Substitutions in a minibinder against a GntR family transcriptional regulator

The target is a GntR family transcriptional regulator, with this sequence: MTTAVKQPPAADRVYTHVKQGVLERRYEGGTLLTEGELAEAVGVSRTPVREALLRLEVEGLIRLYPKKGALVLPVSAQEIADVVETRLLVEEHAARKAVPAPPGLLERLEELLARQKEQAAAGDFAAASVTDRCFHAEIVRSGGNEILSRLYDQLRDRQLRMGVAVMHSHPDRIAHTLAEHGEILDALRAGDADAAVGVVARHVGWFSNLARGEVR

The starting minibinder has 64 residues: MREIIKKLAGQMNDMQLAVWRYFVRHFENTDDGEPLPDDIIVSLAEYVLGNPPDEIERIYKRIQ

In silico complex, binder last:
Amino acid sequence: MTTAVKQPPAADRVYTHVKQGVLERRYEGGTLLTEGELAEAVGVSRTPVREALLRLEVEGLIRLYPKKGALVLPVSAQEIADVVETRLLVEEHAARKAVPAPPGLLERLEELLARQKEQAAAGDFAAASVTDRCFHAEIVRSGGNEILSRLYDQLRDRQLRMGVAVMHSHPDRIAHTLAEHGEILDALRAGDADAAVGVVARHVGWFSNLARGEVR
Amino acid sequence: MREIIKKLAGQMNDMQLAVWRYFVRHFENTDDGEPLPDDIIVSLAEYVLGNPPDEIERIYKRIQ
């Protein structure tokens, strides 16, 4: 006889349900989520729903309408621009610092690139977006600055949403992204810091095009 | 608050109005029977006006 697995608190279950839906684009910007619909979908009362929505509002993923529910917020053009600027600052620094590559970095990047190729080929855009972010985060982490790594981790949700959005709206970009990851890896293998930084700048800088006329 | 609602509605094109009316009706149809408070109606209008036209068009197509 198996012992029943203890469920997470009800508010945590609602929070995870909504957040995953937003990050995976099951709940697009402009989606209305009522308290009643969420309570029914998760099998909880309205009190934990309200608690979860407050957390999501603090994180900027939704706008809360008390007693009614939430409106899922898009990633704004300003947020895209801010993410790109921050990524360029952090990732160019990290790419330079990753030369010479610390032990294990190249092997981990090879594994992530192979995984991303498989996920993209399978049309699993949510997973491909997570793997894409993992690739860049590994380079940032390799520098050993824990404060910088934690700062970079604050971009996670927006990076994931932007990545999924690109794969839906610009499917031709997917192949270019994979090729650019390969170029970064080649530059790191060669010990060529200027090349690595240059590819990162071009690769991350491409997202500025999203802010000018694309997913909002 | 009625004057603010009229002002905001006057700034909307037909697509924005359709999205805004959908938002209001969706929250009003939650079975509590209470009219949506004016401040929520205003907040939804401000959301619709604050978004780019292509984002509103995407929402509009989704709710058709």

The site centers on the target's strands, which present the side chains of L32, T34, Y65, K68 and L71. Around them lie target loop residues E28, G29, L73 and P74, and helical residues including E37 and R46. The binder meets this surface with helices 2, 3 and 4 and the loop that follows helix 2.

Every structure and binding outcome here comes from computation, not from experiment. Each design is made from the baseline, the best sequence so far, and compared with it. The starting minibinder is the first baseline.

1. D54F replaces an aspartate in binder helix 4 that only grazes target G213. The variant's predicted grip on the target is looser than before, so D54 stays. The new phenylalanine rests against target L210, but binder F27 loses its contact with target T34. One reading is that a hydrophobic contact at the rim draws the binder away from its best fit on the strands.

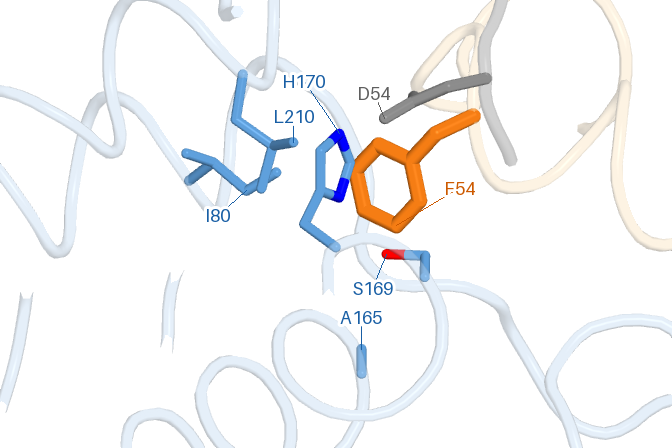
D54F near target L210, I80 and H170, with the old binder laid onto the new pose, the old side chain in gray, the new one in orange and target residues in blue. Throughout, dashed lines are the polar contacts of just the one model drawn; the discussion ignores those that don't recur across predictions.

2. I40F puts an aromatic ring in binder helix 3, where isoleucine lies against target Y65. What I40F does to predicted binding is weaken it, and the baseline is unchanged. The variant cannot be placed reliably on the target, so its contacts are unknown. Aromatic rings can stack well, but there may be too little room beside Y65 for one so large and rigid.

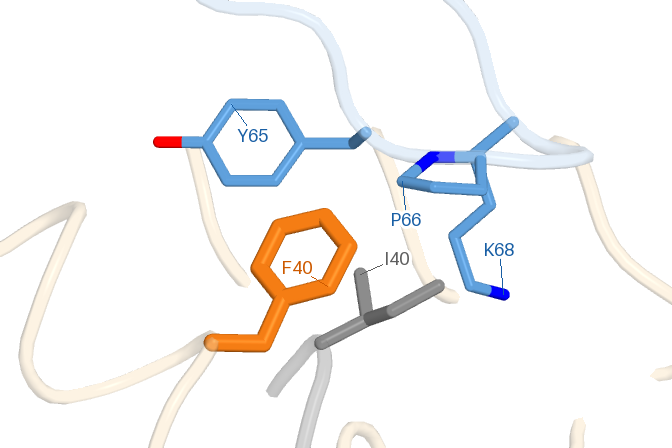
I40F with target Y65, P66 and K68.

3. Y47F removes the hydroxyl from a helix 3 tyrosine that packs against target L71, L73 and P74 and hydrogen-bonds to the backbone of target G30. In this binder, Y47F boosts predicted binding, and it joins the baseline. F47 keeps the hydrophobic contacts and gives up the hydrogen bond. The ring seems to be what this patch needs: a hydroxyl must shed water to enter an interface, and its hydrogen bond may not repay that cost.

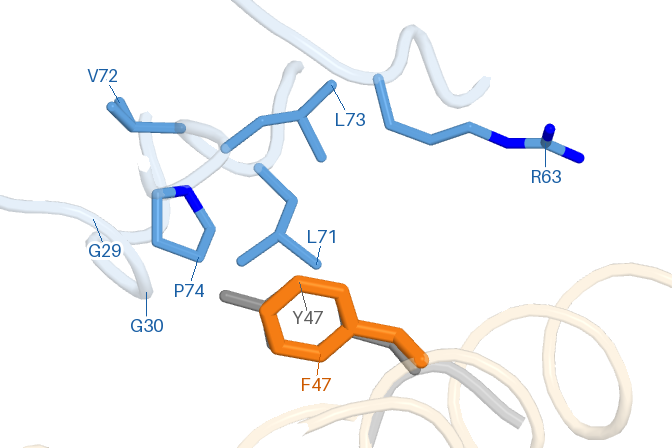
Y47F with target G30, L71, L73 and P74.

4. F27D/R58E/R62L alters helices 2 and 4. Binder F27 nestles among target L32, T34, Y65, K68 and G69, while binder R58 brushes target E214 and R216. Binder R62 forms a salt bridge with target E28 and a hydrogen bond to the backbone of target G29. The variant's modelled grip is far looser, and none of the substitutions is kept. No dependable pose emerges. Putting a charge in place of the enclosed F27 ring is a plausible cause, as is removing positive charge near target E28, but this design cannot separate them.

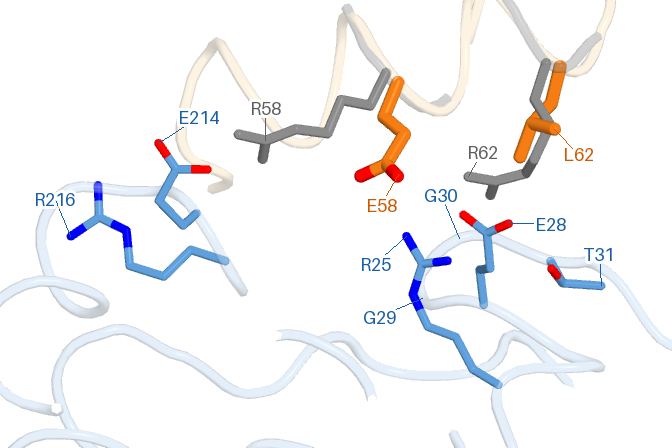
R62L and R58E with target R25, E28, G29, E214 and R216, the variant laid onto the earlier design's pose.

5. N51V changes a residue in the loop between binder helices 3 and 4 that makes only glancing contact with target P74. Its computed effect is to weaken binding greatly, so N51 remains. The variant's placement is uncertain, and so faint a contact does not explain the loss. Valine branches close to the backbone and may be unable to adopt the shape this loop needs.

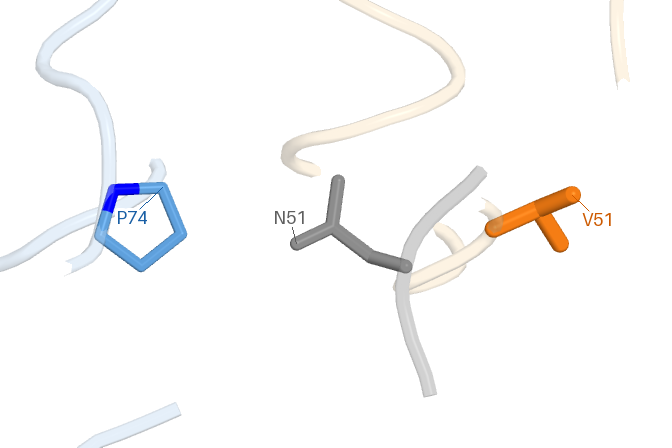
N51V near target P74, the variant laid onto the earlier design's pose.

6. L36A shortens a binder loop leucine that leans on target K68. In this binder, L36A sharply reduces predicted binding and is set aside. Alanine makes no lasting contact with the target. Elsewhere, binder T30 now touches target K68, binder F27 loses target T34, and binder R58 comes near the like charge of target R25. Leucine probably both supports the hydrocarbon part of the lysine and holds the surrounding interface in register.

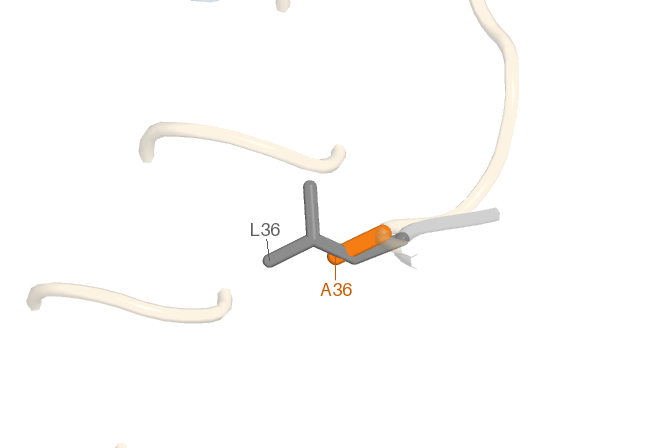
L36A, with the old binder laid onto the new pose and no target residue near enough to be drawn.

7. E55K reverses the charge of a helix 4 residue that sits against target P74. The variant's grip is predicted to be looser than the baseline's, and E55 is retained. The lysine still touches P74 and adds a hydrogen bond to the backbone of target V75, while binder F27 loses contact with target G69. As with D54F, a gain at the edge may come at the expense of the fit around F27.

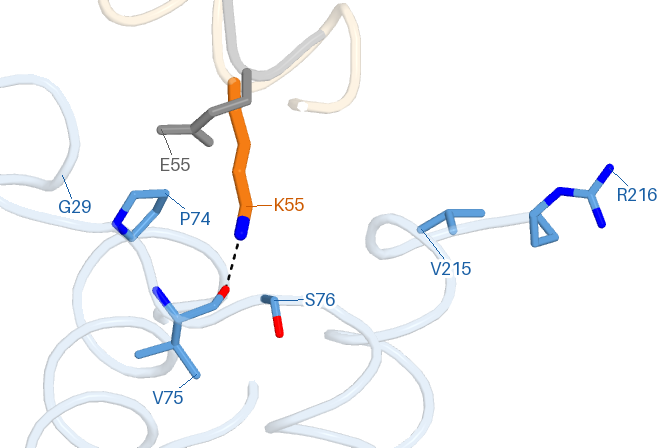
E55K with target P74, V75, S76 and R216.

8. T30S removes a methyl group from a binder loop threonine that touches target T34. What T30S does to modelled binding is leave it about as it is, so the baseline stands. Serine keeps the T34 contact, although the salt bridge between binder D31 and target R46 disappears. Neither the methyl nor that bridge appears to contribute much here.

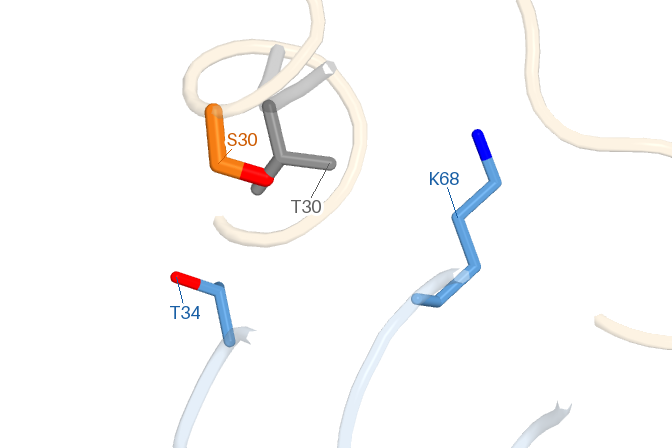
T30S with target T34 and K68.

9. L36D places an acid where binder leucine packs against target K68. In this binder, L36D greatly reduces computed binding, and L36 stays. The variant has no trustworthy pose. An aspartate could in principle pair with the lysine, but alanine and aspartate both fare badly, which suggests that this position needs hydrophobic bulk.

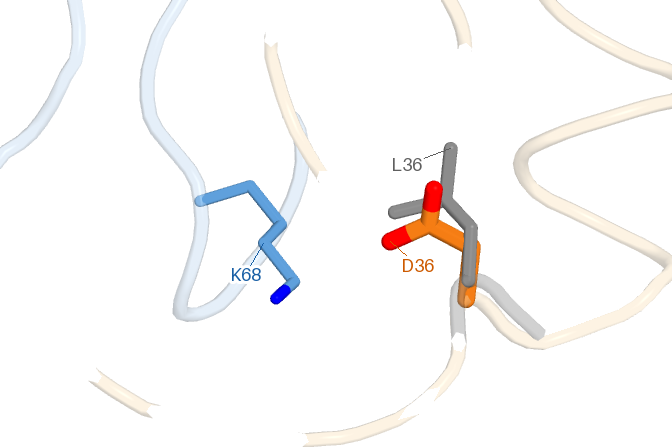
L36D with target K68, the variant laid onto the earlier design's pose.

10. I40W/F47L/R58Y changes helices 3 and 4. Binder I40 contacts target Y65, binder F47 covers target L71, L73 and P74, and binder R58 skims target E214 and R216. The variant's expected grip is far looser than before, and the set is dropped. Its position on the target is unresolved. Tryptophan may crowd Y65, as suspected for I40F, and leucine may cover less of the hydrophobic patch, but no single substitution can be blamed.

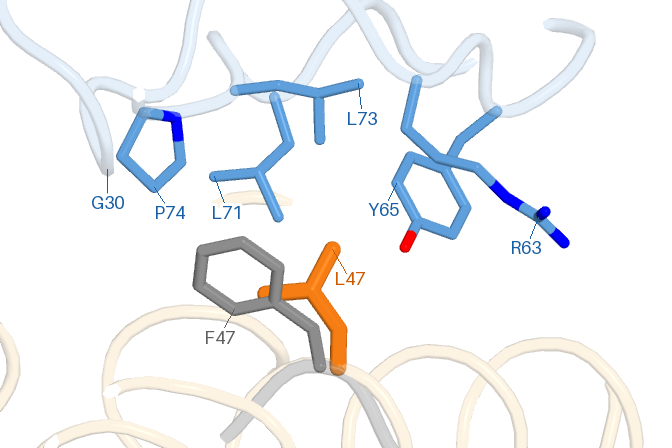
F47L with target Y65, L71, L73 and P74, the variant laid onto the earlier design's pose.

11. T30A/N51Q/D54E combines modest changes in the loops and helix 4. Binder T30 rests on target T34, while binder N51 and D54 only just reach target P74 and G213, respectively. What the combination does to predicted binding is strengthen it, and it becomes the baseline. A30 keeps the T34 contact, Q51 still grazes P74, and E54 lightly touches target R212 and G213. Binder R62 gains a hydrogen bond to the backbone of target G30, and binder D31 loses its salt bridge with target R46. Glutamate generally suits a helix better than aspartate and might steady helix 4, but the contacts do not show which substitution matters.

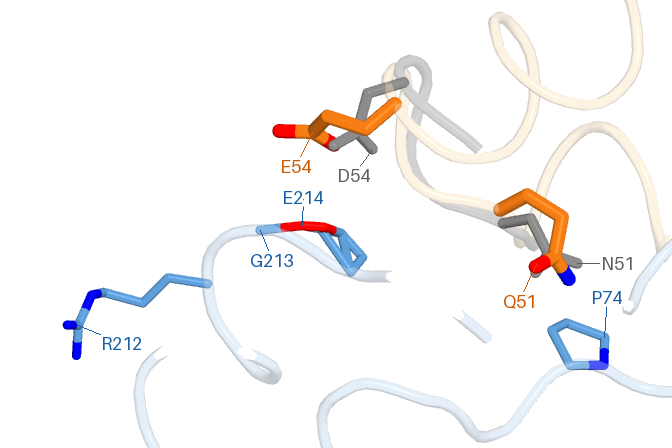
D54E and N51Q with target P74, R212, G213 and E214.

12. I40Q introduces a polar side chain where the binder's isoleucine meets target Y65. The variant's modelled grip is tighter than before, and I40Q is carried forward. Glutamine still lies against Y65, and the contact changes occur elsewhere. The backbone of binder F27 gains a hydrogen bond to target K68, and binder D31 now bonds to the backbone of target G36 and packs against target R46. Binder H26 loses its hydrogen bond to target E37, and D31 its salt bridge with K68. Glutamine is more slender and flexible than isoleucine or the aromatics tried here, which may let the neighboring loop settle more favorably.

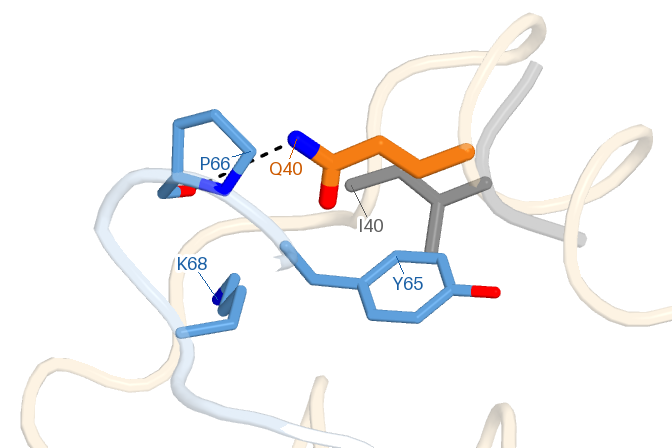
I40Q with target Y65, P66 and K68.

13. F23Q replaces a helix 2 ring that contacts target L32 and L71. In this binder, F23Q does not appreciably alter predicted binding, and the baseline keeps F23. Glutamine reaches only L32. Binder R62 gains packing against target E28, while binder F27 and D32 lose their polar links to target K68 and binder D31 loses its bond to target G36. The contacts do not readily explain the even result, though it suggests that a ring is optional at position 23.

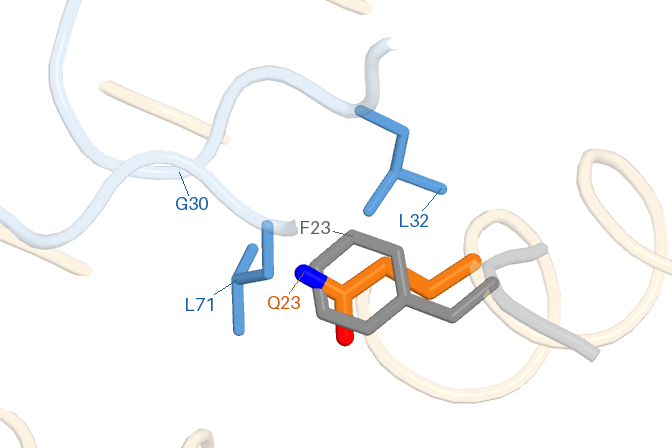
F23Q with target G30, L32 and L71.

14. R58F exchanges a helix 4 arginine that, in the current baseline, forms a salt bridge with target E28 and a hydrogen bond to the backbone of target G29. Its computed effect is to leave binding roughly as it is, so R58 stays. Phenylalanine lies against E28 without either polar interaction, and binder D31 loses its bond to target G36. Exposed salt bridges compete with water, so simple packing may be worth about as much here.

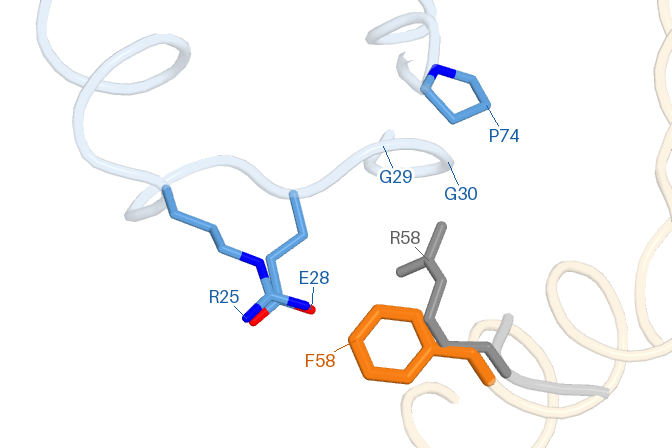
R58F with target R25, E28, G29 and G30.

15. I59M swaps a branched helix 4 side chain that rests on target G30 for a longer, unbranched one. The variant's predicted grip is not noticeably tighter or looser, and I59 is retained. Methionine makes the same contact. Glycine offers only backbone to pack against, and either hydrophobic side chain seems able to cover it.

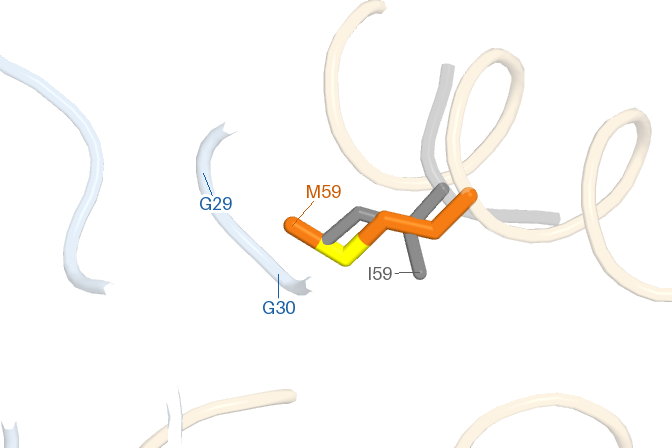
I59M with target G29 and G30.

16. R62N shortens a helix 4 arginine that pairs with target E28 and hydrogen-bonds to the backbone of target G29 and G30. In this binder, R62N leaves modelled binding about the same and is not adopted. Asparagine hydrogen-bonds to E28 and gives up the backbone bonds. A neutral polar group appears sufficient, at least while binder R58 supplies a positive charge nearby.

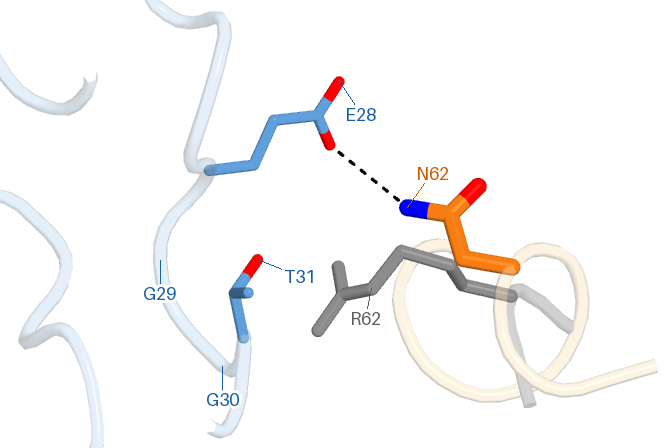
R62N with target E28, G29, G30 and T31.

The best overall is design 12, which carries T30A/I40Q/Y47F/N51Q/D54E. It is predicted to bind far better than the starting minibinder, and its interface is modelled with confidence.

Its sequence is: MREIIKKLAGQMNDMQLAVWRYFVRHFENADDGEPLPDDQIVSLAEFVLGQPPEEIERIYKRIQ

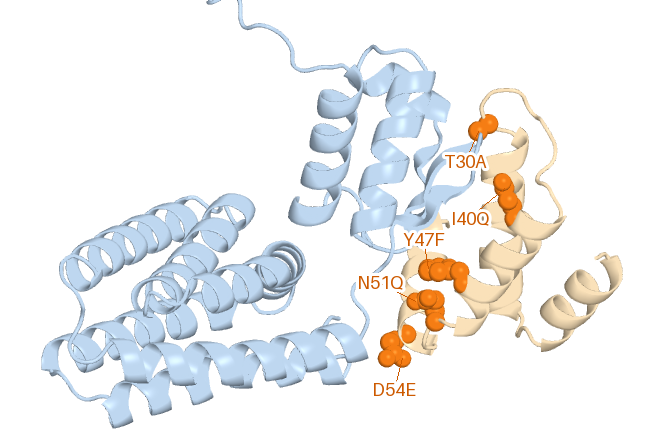
The whole final complex, with the target in pale blue, the binder in pale orange and the side chains that differ from the start as orange spheres.

For this target, the predictions favor hydrophobic packing on and beside the strands. Binder position 47 does best with phenylalanine, without a hydroxyl, over target L71, L73 and P74. Binder position 36 favors leucine against target K68, with alanine and aspartate both costly. Binder F27 sits among target L32, T34, Y65 and K68 to A70 and looks like the central anchor, although it is never changed alone. Beside target Y65, where binder S43 and L44 also pack, position 40 favors a flexible glutamine over isoleucine or a bulky ring.

The predictions are more permissive elsewhere. Binder R58 and R62 engage target E28 and the adjacent backbone, yet they individually accept phenylalanine and asparagine, respectively. Binder position 23 accepts glutamine, 59 accepts methionine, and 30 accommodates small side chains. Binder A30, Q51 and E54 are supported only as a set. The choices to avoid are valine at binder position 51, phenylalanine at 54 and lysine at 55, the last two of which add peripheral contacts while eroding the packing around F27.